Side-chain substitutions in a cytochrome C minibinder

The target was a cytochrome C family protein from Campylobacter hyointestinalis.

Target sequence: MYFGSPAMVLKENSQSKIVKFEGYFDSTNPNVLYATKSFKLPLVESKNLTKNGEKASIELELPNTNLTSDQALAWEDSGDIFYDKCTKCHGTHAPKEFDMLSWEGLYVSMKDRAQPTDNQEMQILRYLYAHANDGILEEK

Starting binder: SPPKAVYLVSPYEGGKRYVVVITPDGNAYYYVLDENNKVIKEGSLPKDPSEEEIEKVLKEVLAQ

All structures and binding effects were predicted by computer, not measured.

The first round put arginine in place of the binder's Leu8 and valine in place of Asn37. Both old residues touched target Phe3, and Leu8 also paired its backbone with target Gly4 and Ser5. Should the binder carry both substitutions, its affinity was predicted to fall sharply. No reliable pose emerged, perhaps because a charge suited this greasy contact poorly.

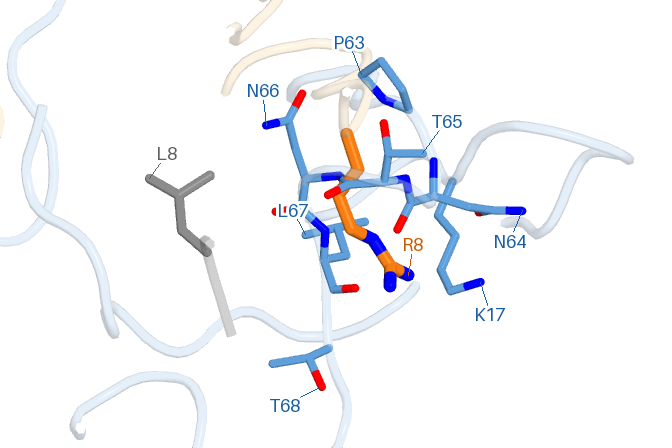
Arginine (orange) in place of Leu8 (gray), overlaid on the starting pose near target Thr65, Asn66 and Leu67 (blue). The close-ups each come from a single predicted structure, whose polar contacts are dashed; the text follows the consensus of the predictions, so the two can differ.

Round two tried leucine in place of Ser10, which touched target Phe3, and glutamine in place of Val20, which met target Pro63 and Asn66. In the computational screen, the pair weakened binding. Leu10 added target Met1 and Tyr2, and Gln20 kept valine's contacts. Elsewhere, binder Leu8 left target Phe3 and a salt bridge to target Asp77 vanished, possibly outweighing the gains.

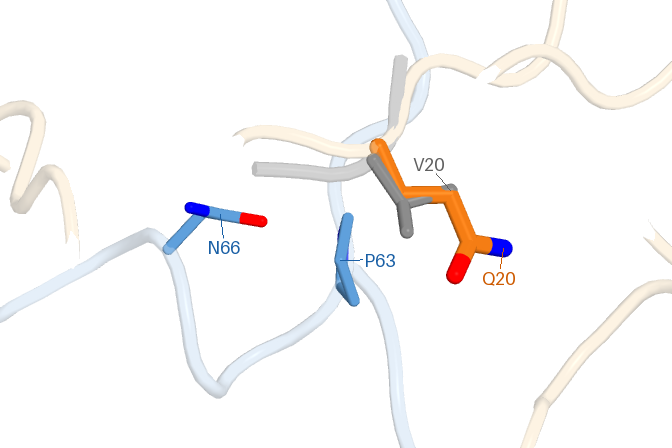
Glutamine in place of Val20, beside target Pro63 and Asn66.

Next came arginine in place of Val6 and phenylalanine in place of Leu8, in the binder's first strand. Val6 had paired with target Ala7 and nestled against target Val9, Lys17 and Leu67. The modelled binder was far less potent than the baseline, still the starting design. Its placement was uncertain; the larger side chains may have crowded the strand pairing.

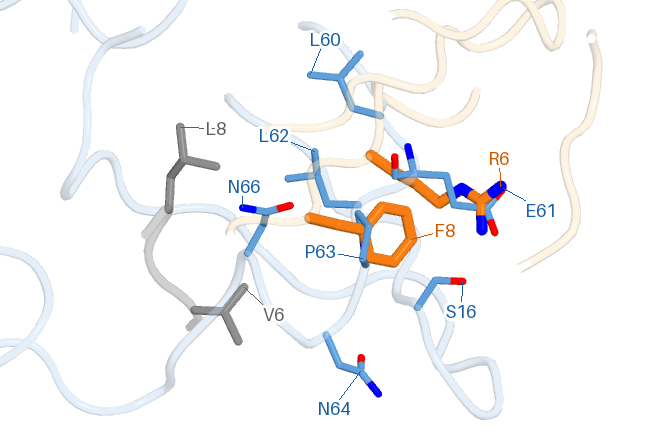
Arginine in place of Val6 and phenylalanine in place of Leu8, overlaid on the baseline pose near target Leu62, Pro63 and Asn66.

Round four brought leucine in place of Ile22, a second-strand residue paired with target Glu61, and tyrosine in place of Leu33, a third-strand residue touching target Phe3. With both, affinity was expected to rise, and this became the baseline. Leu22 preserved the pairing, while Tyr33 added packing and a backbone hydrogen bond at target Met1. That grip plausibly helped, although neither substitution was tested alone.

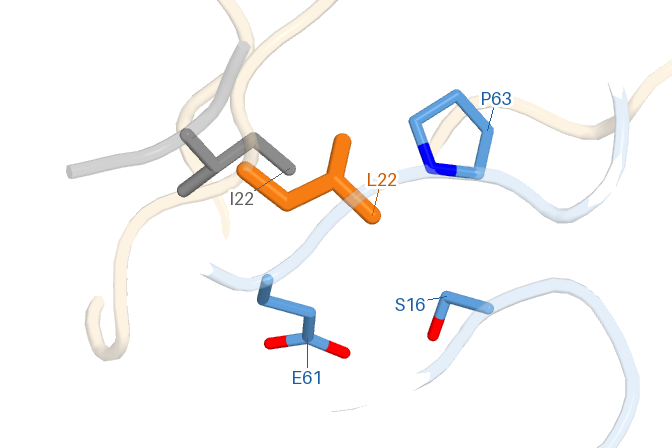
Leucine in place of Ile22, near target Ser16, Glu61 and Pro63.

Round five put leucine in place of Ala5, which grazed target Ala7 and Ser69, and glutamine in place of Tyr33. Computed binding was essentially unchanged, so the baseline stayed. Leu5 reached target Met8, and Gln33 reproduced tyrosine's contacts, suggesting that position 33 did not require a ring.

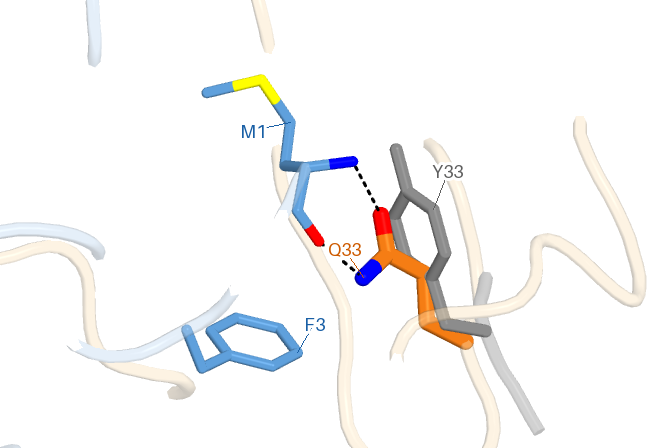
Glutamine in place of Tyr33, beside target Met1 and Phe3.

Round six tested isoleucine in place of Tyr7 and tyrosine in place of the helix residue Glu51. Tyr7 had lain against target Pro6, Thr68 and Ala74 and hydrogen-bonded to target Gln71; Glu51 had met target Gln15 and Thr65. The pair seemed to make the modelled binder much less potent. No dependable complex formed, possibly because isoleucine lacked tyrosine's broad ring and hydroxyl.

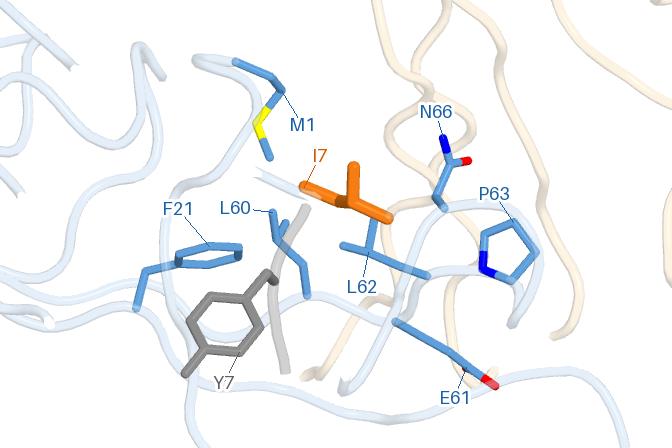
Isoleucine in place of Tyr7, overlaid on the baseline pose near target Leu62, Pro63 and Asn66.

Round seven introduced isoleucine in place of Val20, the neighbor of target Pro63, and tyrosine in place of Thr23, which had no stable target contact. With these, predicted affinity dropped steeply. The binder shifted, and neither new residue held the target. Extra bulk at position 20 may have contributed, though glutamine had kept its contacts there.

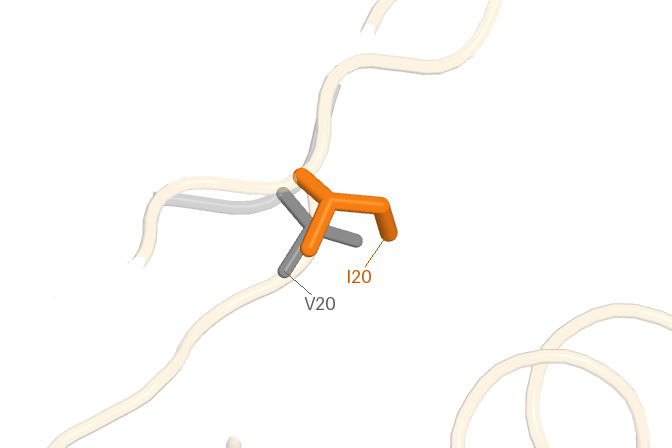
Isoleucine in place of Val20, with the old binder overlaid on the new pose and no target residue near enough to draw.

Round eight used phenylalanine in place of Tyr7, the partner of target Gln71, and tryptophan in place of Leu22, the partner of target Glu61. The screen predicted much weaker binding. Both backbone pairings survived, but Phe7 lost the hydrogen bond to target Gln71. The missing hydroxyl probably mattered, although tryptophan's bulk could also have contributed.

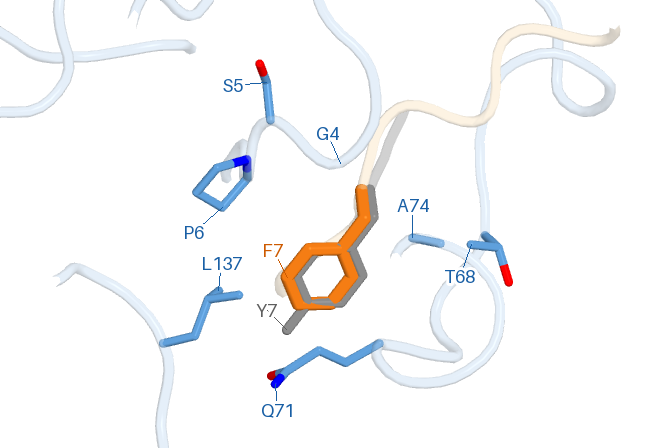
Phenylalanine in place of Tyr7, among target Pro6, Thr68, Gln71 and Ala74.

Round nine placed asparagine at Leu8 and isoleucine at Tyr33, binder residues that both rested on target Met1 and Phe3. The modelled binder was far less potent and had no trustworthy pose. Asparagine likely covered those nonpolar side chains poorly, and isoleucine could not supply a side-chain hydrogen bond.

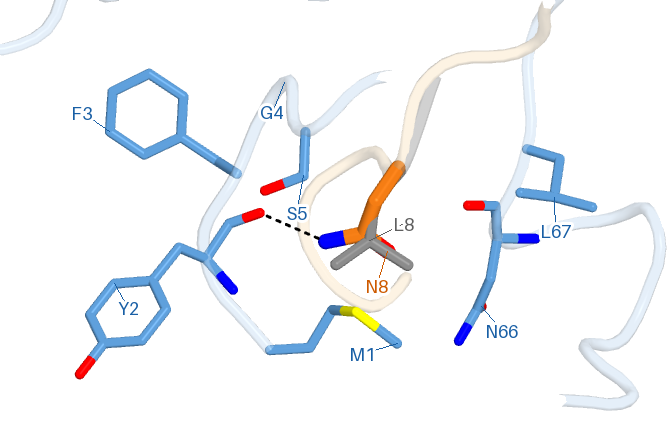
Asparagine in place of Leu8, near target Met1, Phe3 and Ser5.

Round ten tried isoleucine in place of Lys4, which paired with target Val9 and formed a salt bridge with target Glu12, and leucine in place of Val21, which brushed target Leu60 through Leu62. Carrying both, the binder was expected to lose much of its affinity. Ile4 kept the pairing but not the salt bridge, whose loss may explain an accompanying shift in pose.

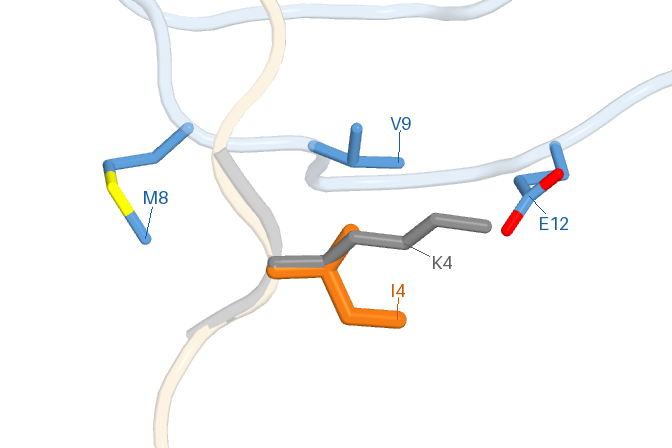
Isoleucine in place of Lys4, near target Met8, Val9 and Glu12.

Round eleven put leucine in place of Tyr18, whose backbone bonded to target Asn66, and isoleucine in place of Glu35, a loop residue touching target Asn119. Computed binding weakened greatly, with no convincing pose. The contacts did not explain this, since leucine could offer the same backbone bond.

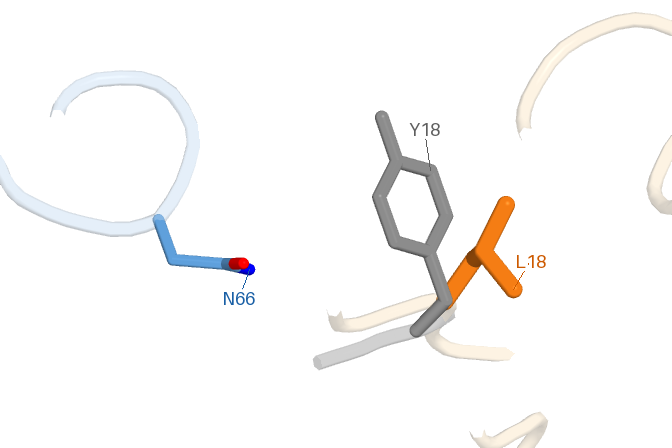
Leucine in place of Tyr18, overlaid on the baseline pose near target Asn66.

Round twelve combined phenylalanine in place of Leu8, beside target Met1 and Phe3, with glutamine in place of Val20, beside target Pro63. The modelled binder proved far less potent and could not be placed reliably. Gln20 had allowed a pose before, so suspicion fell on the rigid ring at position 8.

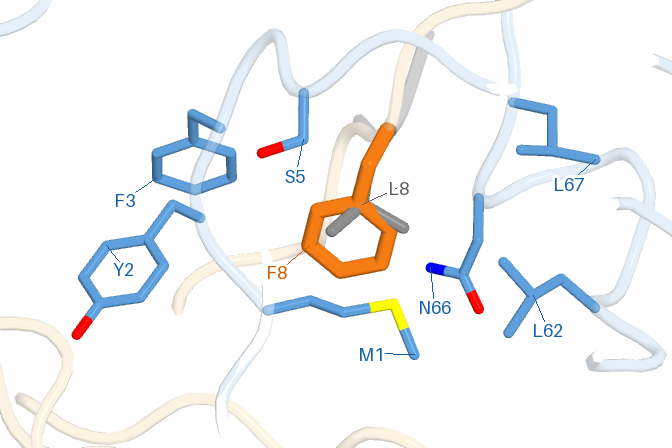
Phenylalanine in place of Leu8, near target Met1, Phe3 and Leu67.

Round thirteen tested arginine in place of Val6 and phenylalanine in place of Tyr7, binder residues paired with target Ala7 and Thr68, respectively. With both, predicted affinity plunged. The strand slipped by a residue: Phe7 took over the pairing with target Ala7, and binder Leu8 that with target Thr68. Valine's largely nonpolar site apparently accepted phenylalanine more readily than arginine.

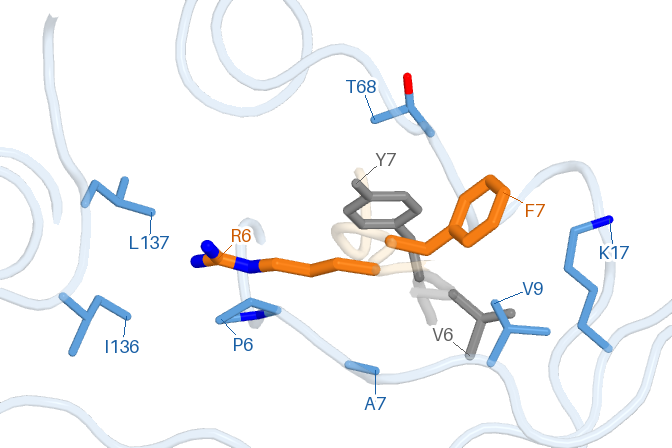
Arginine in place of Val6 and phenylalanine in place of Tyr7, with the old binder overlaid on the new pose near target Pro6, Ala7 and Thr68.

Round fourteen brought alanine in place of Leu8, which covered target Met1 and Phe3, and leucine in place of Glu51, which touched target Gln15 and Thr65. The screen predicted severely weakened binding and gave no firm pose. Alanine was probably too short to replace leucine's packing.

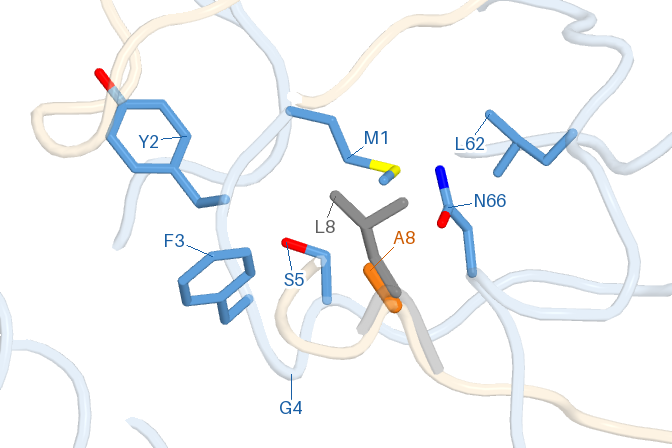
Alanine in place of Leu8, near target Met1, Phe3 and Gly4.

Round fifteen tried aspartate in place of Lys4, the partner of target Val9 and Glu12, and asparagine in place of Leu22, which lay against target Glu61. The modelled binder was much less potent. Asn22 traded packing for a hydrogen bond to target Glu61, while Asp4 lost both pairing and salt bridge, plausibly repelled by target Glu12.

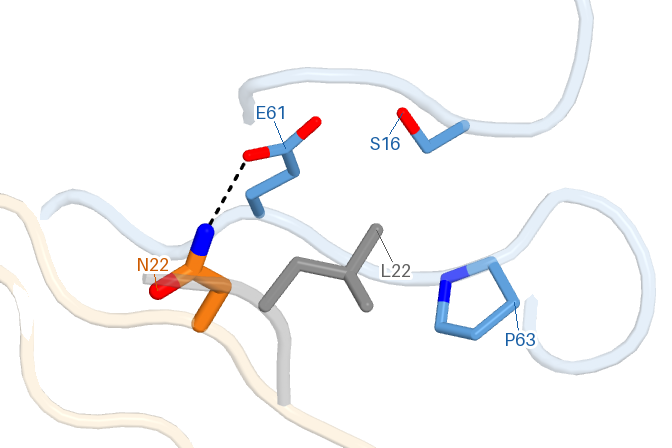
Asparagine in place of Leu22, near target Ser16, Glu61 and Pro63.

Round sixteen put asparagine in place of Pro3 and valine in place of Glu35, loop residues touching target Met8 and Asn119, respectively. With both, affinity was predicted to rise, and this became the baseline. The new residues kept the same partners, so the contacts left the gain unexplained.

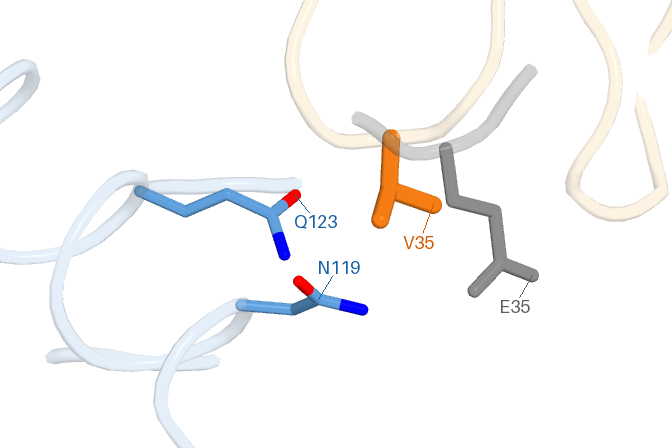
Valine in place of Glu35, near target Asn119 and Gln123.

Round seventeen used isoleucine in place of Leu22, beside target Glu61, and tyrosine in place of Thr23, which lacked a lasting contact. Computed binding held about steady, and the baseline stayed. Ile22 kept the pairing, and Tyr23 bonded to target Ser46 and touched target Asn48 and Leu60. Losses elsewhere, including binder Tyr33's bond to target Met1, may have offset this.

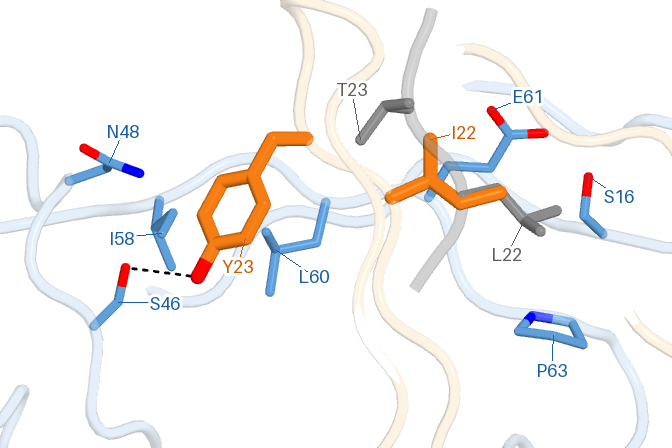
Isoleucine in place of Leu22 and tyrosine in place of Thr23, near target Ser46, Asn48, Leu60 and Glu61.

The best design came from round sixteen, carried Asn3, Leu22, Tyr33 and Val35, and was predicted to bind far better than the start.

Final binder: SPNKAVYLVSPYEGGKRYVVVLTPDGNAYYYVYDVNNKVIKEGSLPKDPSEEEIEKVLKEVLAQ

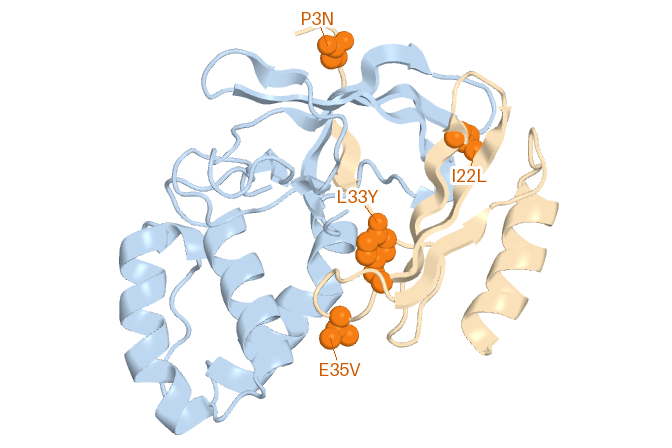
The final complex, with the target pale blue, the binder pale orange and substituted side chains as orange spheres.

The predictions favored a binder whose first strand paired with the target's backbone through specific side chains: a positive Lys4 for target Glu12, a compact nonpolar Val6 against target Val9 and Leu67, Tyr7 with its hydroxyl for target Gln71, and a medium-sized hydrophobic Leu8 against target Met1 and Phe3. In the second strand they favored Tyr18 and Val20 near target Asn66, and leucine or isoleucine at position 22 beside target Glu61. Binder position 33 suited a hydrogen-bonding side chain, such as tyrosine or glutamine, that reached target Met1, while Asn3 and Val35 fitted the loops.

The predictions argued against removing the positive charge at binder position 4, adding one at position 6, losing the hydroxyl at position 7, or making position 8 charged, polar, aromatic or tiny. Because substitutions always came in pairs, each of these preferences remained an inference.